# Designing a nanobody against a YARHG domain-containing protein

The target is a YARHG domain-containing protein from Nostocales.

Target sequence: NSLNHREFSPVRVKRNSIFARHGRRFDTPGLQKYFDSQPWYRPRYSPKEFPANLLSEIERQNVEYIAKYQDRYRRRHFKK

Starting nanobody, numbered sequentially: QVQLQESGGGLVQPGGSLRLSCAASGTSSLFFWMGWYRQAPGKERELVASIYFTGSTDYAESVEGRFTISRDNVKNTLYLQMNSLKPEDTAMYYCRDEDTESWGQGTQVTVSS

Predicted starting complex, target first:
């Protein structure tokens, strides 16, 4: 959400930085604004047009690892 | 912006099956990370199933072995196959695009004799 930087966590930024390094744009305005402020960020592709094969095998594993961590954390805190 | 629309809910007897669908439109892509959540009256919304960028899946303990999440990236449609339904599965079910954190409007599932 573009109204508040506190709506995206450092882990969300870390996961999305993997896509940002390959020029992916973001539909989330606050996230897009964050990456637009990074001197290394060179936007090239809309989310729909982003070629998934730009990610290396290691990058794919990292994106998945982080996402699964986020899901497991949420399940533990919601269920407890 | 992404728009999500669930369908396929309804009234079913215990032991029955339902298949939920979530159609995505707009600029969103189901290539990334999607989830199904449910919320019973008076309770917190809970994550029941996830499908990730690679196609791998994960489930809450309460539904593992009975529910199956899947997707069709050509049609931008997410599915939840629900088998062996129990009264405890009664809830409003929502799909969520985890990348954009966008929610659907929900579809009601009621399991009652």
């Amino acid at each position: 959400n573009s109204l508040n930087h506190r709506e995206f966590s450092p882990v969300r930024v870390k996961r999305n930085s993997i896509f940002a390094r390959h020029g992916r744009r973001f539909d989330t305005p606050g996230l897009q604004k964050y990456f637009d402020s990074q001197p290394w960020y060179r936007p090239r592709y809309s989310p729909k047009e982003f070629p998934a094969n730009l990610l290396s095998e290691i990058e794919r594993q990292n994106v998945e690892y982080i996402a699964k961590y986020q899901d497991r954390y949420r399940r533990r805190h919601f269920k407890k | 912006q992404v728009q999500l629309q669930e369908s396929g809910g309804g009234l079913v007897q215990p032991g029955g099956s339902l298949r939920l669908s979530c159609a995505a439109s707009g600029t969103s892509s189901l290539f990334f990370w999607m989830g199904w959540y449910r919320q019973a009256p008076g309770k917190e919304r809970e994550l029941v199933a996830s499908i990730y960028f690679t196609g791998s899946t994960d489930y809450a303990e309460s539904v593992e072995g009975r529910f199956t999440i899947s997707r069709d990236n050509v049609k931008n449609t997410l599915y939840l196959q629900m088998n062996s339904l129990k009264p405890e599965d009664t809830a409003m079910y929502y799909c969520r695009d985890e990348d954009t954190e966008s929610w659907g409007q929900g579809t009601q599932v009621t399991v009652s004799s």

All structures and binding changes here are computed by a model that assesses predicted interfaces; none is measured.

## 1. What does D99Y do?

The binder's D99, in CDR3, forms salt bridges with the target's R15 and R24 and a backbone hydrogen bond with R12.

Prediction: The mutant ranks worse. Tyrosine rests against the target's F19, the salt bridges disappear and the binder shifts. A ring probably cannot replace a negative charge between arginines.

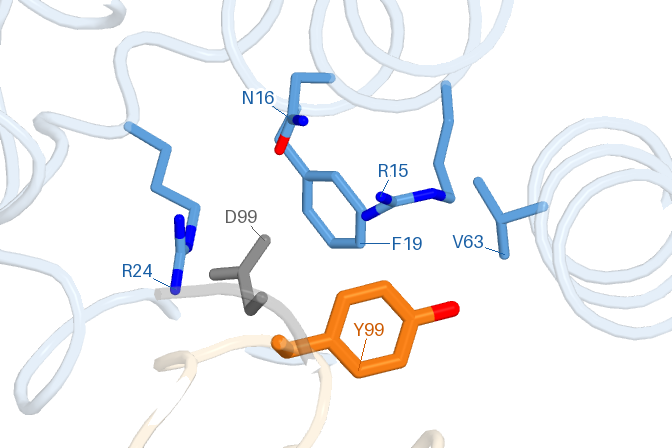
D99Y near the target's R15, F19 and R24, with the old side chain gray, the new one orange and target residues blue. Only one of the repeated predictions is pictured each time, with dashes for its possible hydrogen bonds; some don't hold up in repeat predictions, and the text doesn't count them.

## 2. How does T27I fare?

In CDR1, T27 hydrogen-bonds to D27 in a target loop.

Prediction: The change is neutral and is not kept. Isoleucine only grazes the target's K48, so the lost hydrogen bond seems to matter little.

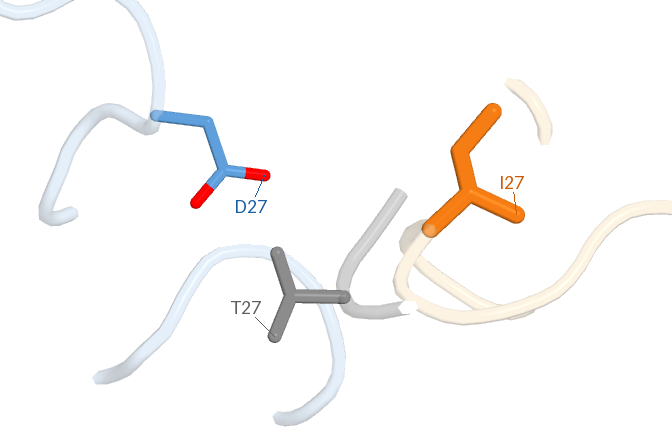
T27I beside the target's D27.

## 3. What happens with E98D?

E98, in CDR3, forms a salt bridge with the target's R74 while lying near the like-charged D71.

Prediction: Computed binding hardly moves, and E98 stays. The shorter acid keeps the same attraction and repulsion, which may be why either length serves.

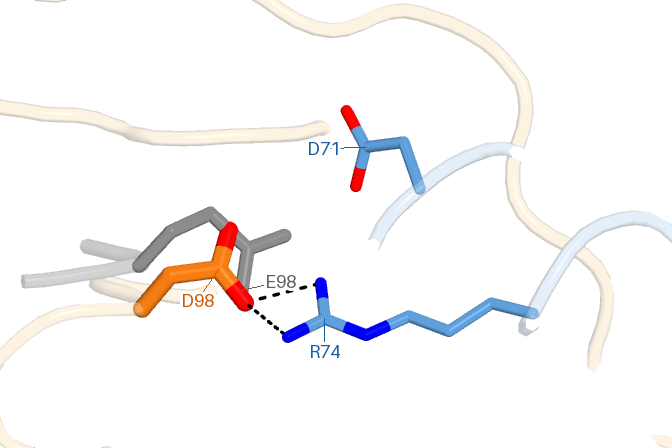
E98D with the target's D71 and R74.

## 4. What is the effect of T54N?

T54, in CDR2, hydrogen-bonds to and leans against E64 on a target helix.

Prediction: This mutant is a poorer predicted binder. Asparagine keeps those contacts, but the binder's F53 leaves the target's A52 and L55. Despite new salt bridges elsewhere, the longer side chain may disturb how the loop sits.

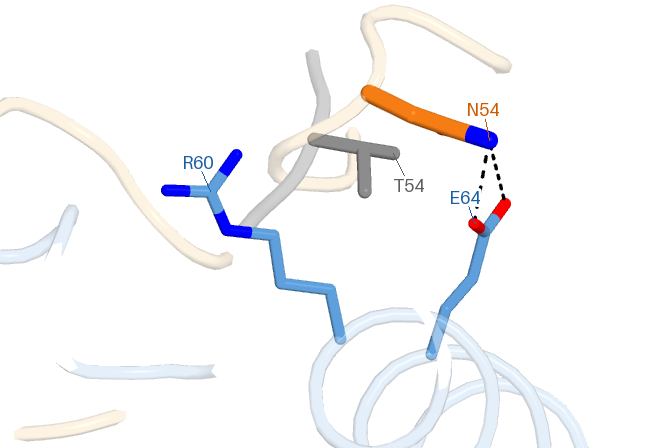
T54N near the target's R60 and E64.

## 5. Where does F32Q lead?

The CDR1 residue F32 lies against the target's F19 and R24.

Prediction: It ranks about level, so the starting design remains the incumbent. Glutamine just brushes F19, while the binder's Y37 and F53 gain contact with the target's F78 and V63, respectively, perhaps compensating.

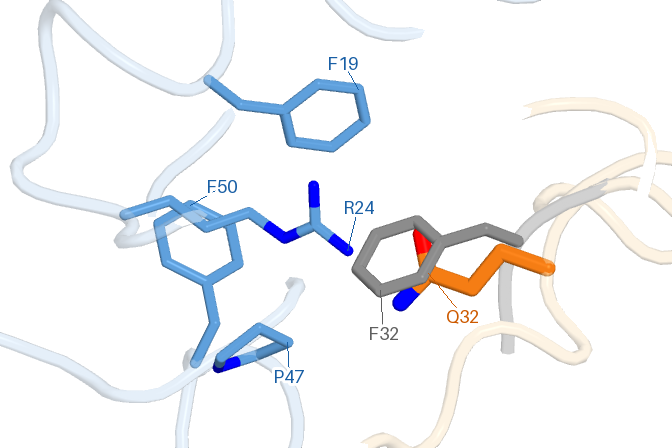
F32Q near the target's F19 and R24.

## 6. What does T54S do?

This change removes the methyl group from T54, which touches and hydrogen-bonds to the target's E64.

Prediction: Computed binding goes up, and this mutant becomes the incumbent. Serine keeps the hydrogen bond to E64 and adds one involving backbone. Its smaller size plausibly lets the loop settle against the helix, although the binder's T27, D99 and E101 lose some contacts.

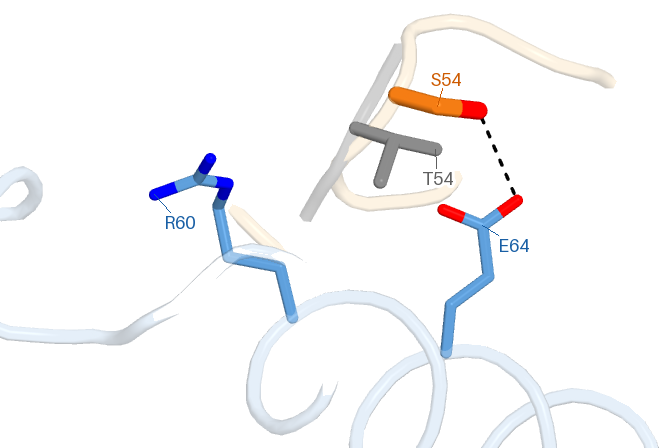
T54S beside the target's R60 and E64.

## 7. How does F32Y compare?

In the incumbent, F32 touches the target's A52. Tyrosine adds a hydroxyl to its ring.

Prediction: The change is beneficial and joins T54S in the incumbent. Y32 hydrogen-bonds to the target's R15 and nestles against F19 and V63. A ring with a polar tip appears to suit this partly greasy, partly charged patch.

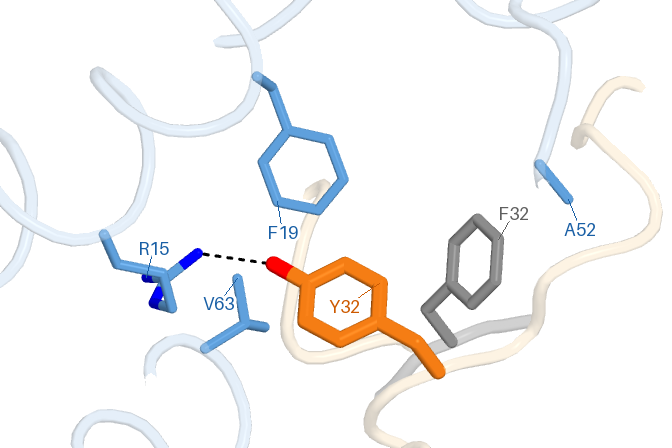
F32Y among the target's R15, F19, A52 and V63.

## 8. What happens with S54Y?

S54 hydrogen-bonds to the target's E64 through side chain and backbone.

Prediction: The mutant ranks worse than the incumbent. Tyrosine reaches the target's A52, L55, R60 and V63, but loses the side-chain bond to E64, and the binder's Y32 gives up its contacts. The bulky ring seems to gain its place at a neighbor's expense.

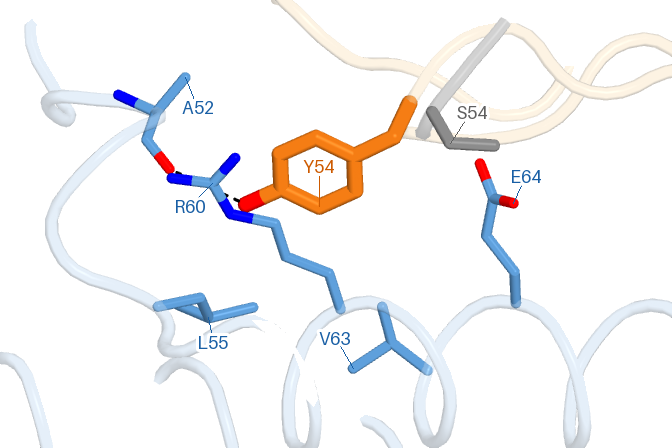
S54Y near the target's A52, L55, R60, V63 and E64, with the old binder laid onto the new pose.

## 9. What is the effect of Y52M?

The binder's Y52, in CDR2, lies along the target's helical E64, A67, K68 and D71, hydrogen-bonding to D71.

Prediction: Computed binding drops sharply. The model cannot place this mutant with confidence, so new contacts are unknown. Flexible methionine presumably cannot supply the ring's flat surface or its hydroxyl.

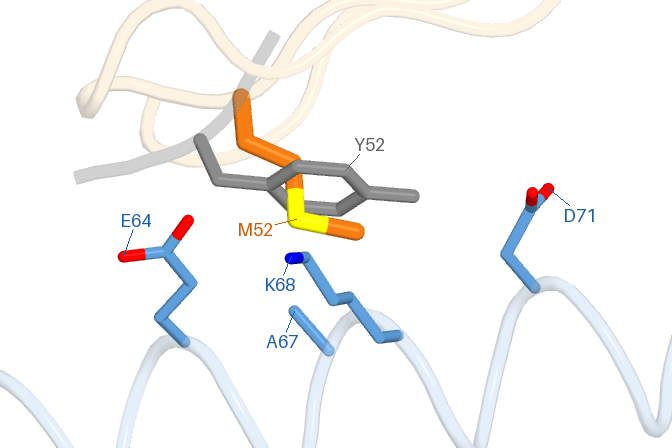
Y52M with the target's E64, A67, K68 and D71.

## 10. How does F53E fare?

F53, in CDR2, sits against the target's L55, R60 and V63.

Prediction: The change is strongly deleterious. Glutamate only skims the target's R60 and E64, and the binder's Y32 and S56 lose hydrogen bonds. An acid probably fits poorly on a largely nonpolar patch with E64 next door.

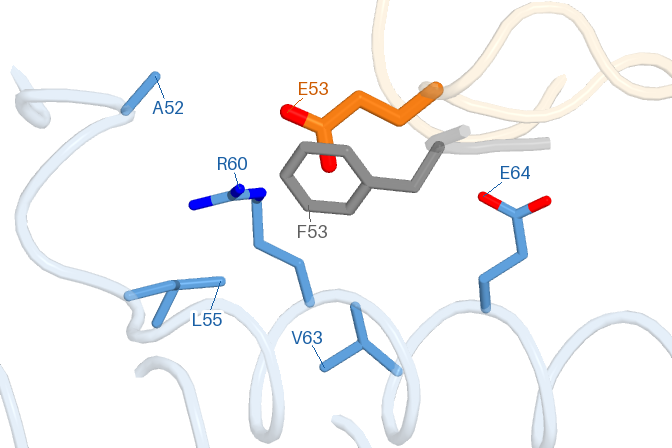
F53E near the target's L55, R60, V63 and E64.

## 11. What does Y32M do?

Y32 hydrogen-bonds to the target's R15 and contacts F19 and V63.

Prediction: This is a poorer predicted binder. Methionine retains only the F19 contact. As with phenylalanine and glutamine here, there is no bond to R15, suggesting that tyrosine's reach and hydroxyl together give it the advantage.

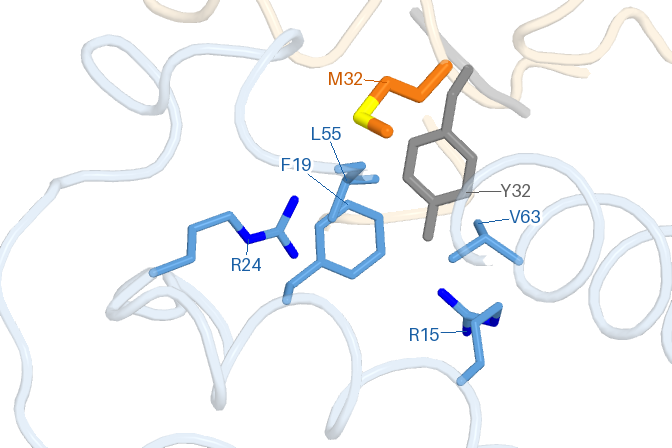
Y32M near the target's R15, F19 and V63.

## 12. Where does D99Q lead?

In the incumbent, D99 pairs with the target's R15 and R24. Glutamine is polar but uncharged.

Prediction: The mutant ranks far worse. Q99 hydrogen-bonds to the target's R15 and N16, but the salt bridges vanish and the binder's Y32 lets go of R15 and V63. Together with D99Y, this points to the charge itself being important.

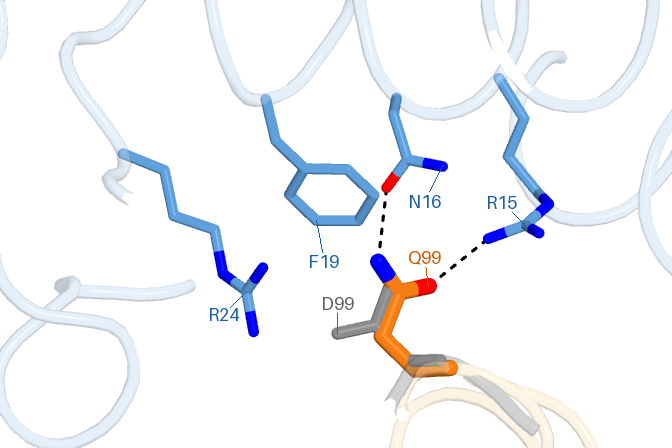
D99Q among the target's R15, N16, F19 and R24.

## 13. What happens with Y52D?

A short acid replaces the binder's Y52, which spans the target helix from E64 to D71.

Prediction: The change greatly weakens computed binding, and no reliable arrangement emerges. Losing the ring is a likely cause, as with methionine, and repulsion from the target's E64 and D71 may add to it.

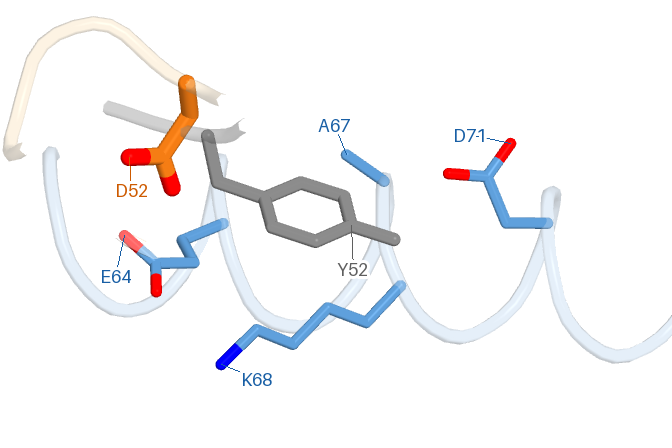
Y52D near the target's E64, A67, K68 and D71, with the mutant laid onto the earlier design's pose.

## 14. How does F53Y compare?

This change adds a hydroxyl to F53, whose ring contacts the target's L55, R60 and V63.

Prediction: Computed binding goes down. Y53 moves over to the target's F19, V63, E64 and A67 and hydrogen-bonds to R15, while the binder's Y32 loses R15, F19 and V63. The tyrosines appear to compete for the same site.

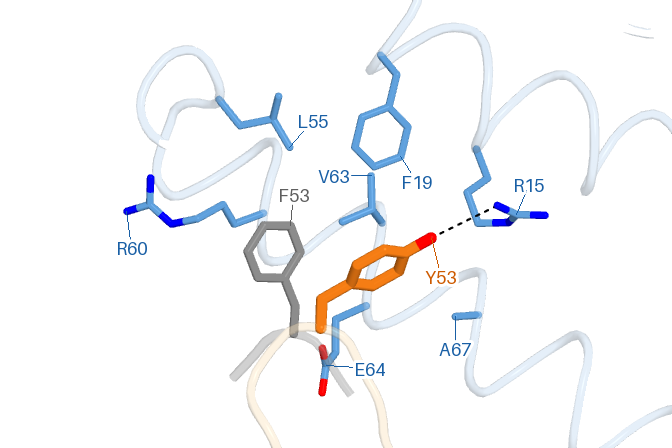
F53Y among the target's R15, F19, L55, R60, V63, E64 and A67.

## 15. What is the effect of S50H?

S50, in CDR2, hydrogen-bonds to the target's D71.

Prediction: It ranks worse. Histidine keeps that bond and presses against D71, but in the binder's framework Y37 loses its bond to the target's R74 and L47 leaves D71. The larger side chain may push this region away.

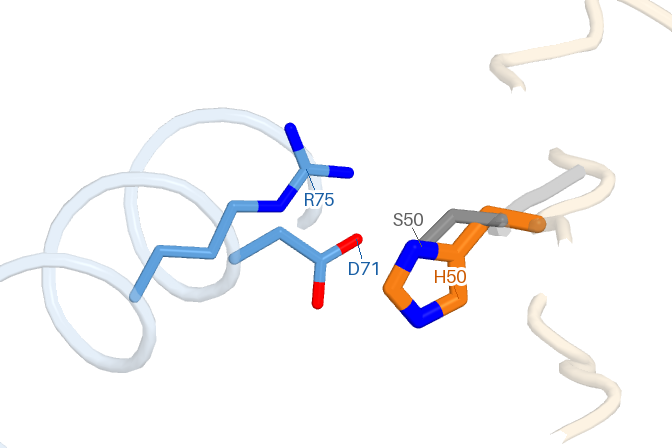
S50H beside the target's D71 and R75.

## 16. What does Y52F do?

This change removes the hydroxyl through which the binder's Y52 bonds to the target's D71, leaving the ring that lies along the helix.

Prediction: The change is deleterious, though less so than methionine or aspartate here. Phenylalanine preserves the packing without the hydrogen bond, and the binder's D58 now sits near the like-charged D71. Both ring and hydroxyl seem to contribute.

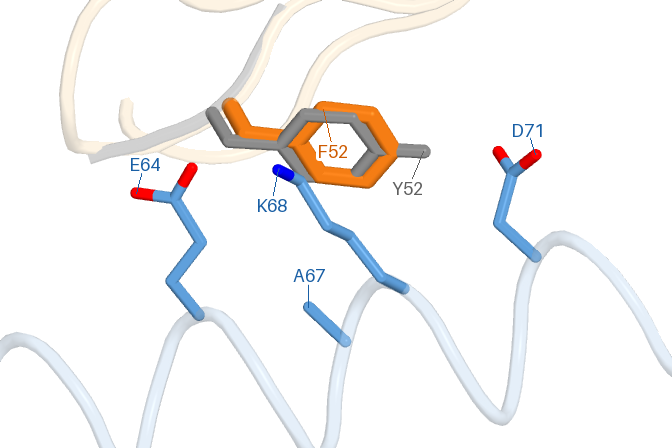
Y52F with the target's E64, A67, K68 and D71.

## 17. How does S56Y fare?

In CDR2, S56 hydrogen-bonds to the target's E64 and K68.

Prediction: The mutant is a poorer predicted binder. Tyrosine lies against K68 but makes neither hydrogen bond, probably because its hydroxyl extends too far.

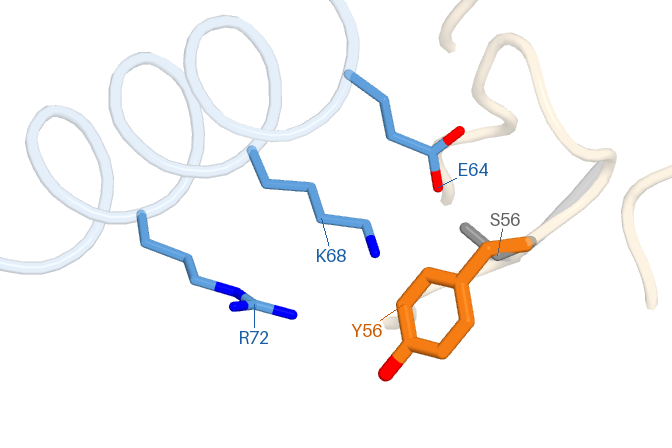
S56Y near the target's E64, K68 and R72.

## 18. What happens with S54D?

Aspartate replaces S54, a hydrogen-bonding partner of the target's E64.

Prediction: Computed binding falls steeply, and the model is unsure where the binder sits. Placing an acid against E64 likely turns attraction into repulsion.

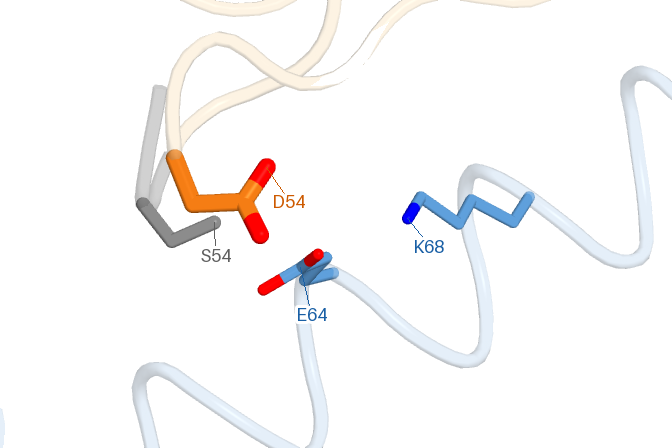
S54D near the target's E64 and K68.

## What does this target want?

The best design carries T54S and F32Y. It ranks far better than the start, and its interface is predicted with confidence.

Final sequence: QVQLQESGGGLVQPGGSLRLSCAASGTSSLFYWMGWYRQAPGKERELVASIYFSGSTDYAESVEGRFTISRDNVKNTLYLQMNSLKPEDTAMYYCRDEDTESWGQGTQVTVSS

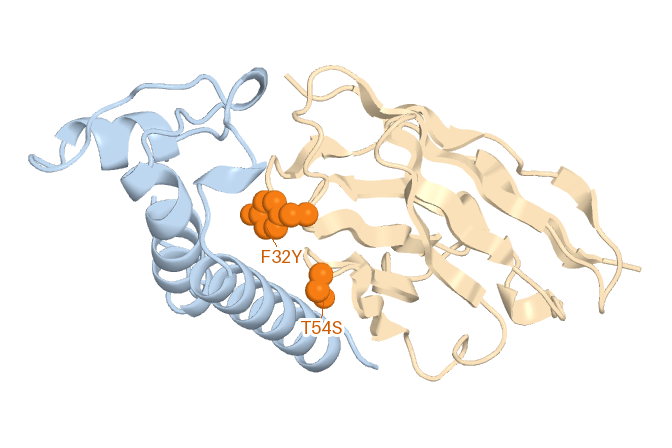
The final complex, with the target pale blue, the binder pale orange and the changed side chains as orange spheres.

The predictions favor a close fit between CDR2 and the target helix bearing E64, K68 and D71. Binder position 52 does best with tyrosine, its ring along the helix and its hydroxyl on D71. Serines at 50, 54 and 56 supply hydrogen bonds at short range, and every larger residue tried there ranks worse. The binder's W33 and Y37 also contact this helix, but are untested.

Beside the helix, the model prefers phenylalanine at binder position 53, against the target's L55, R60 and V63, and tyrosine at 32, reaching R15 and F19. Among the target's arginines, it favors an acid at binder position 99 for R15 and R24. Either acid serves at 98, opposite R74, and position 27 tolerates isoleucine.

The predictions argue against acids at binder positions 52 to 54, removing the charge at 99, and added bulk or hydroxyls that displace the binder's Y32.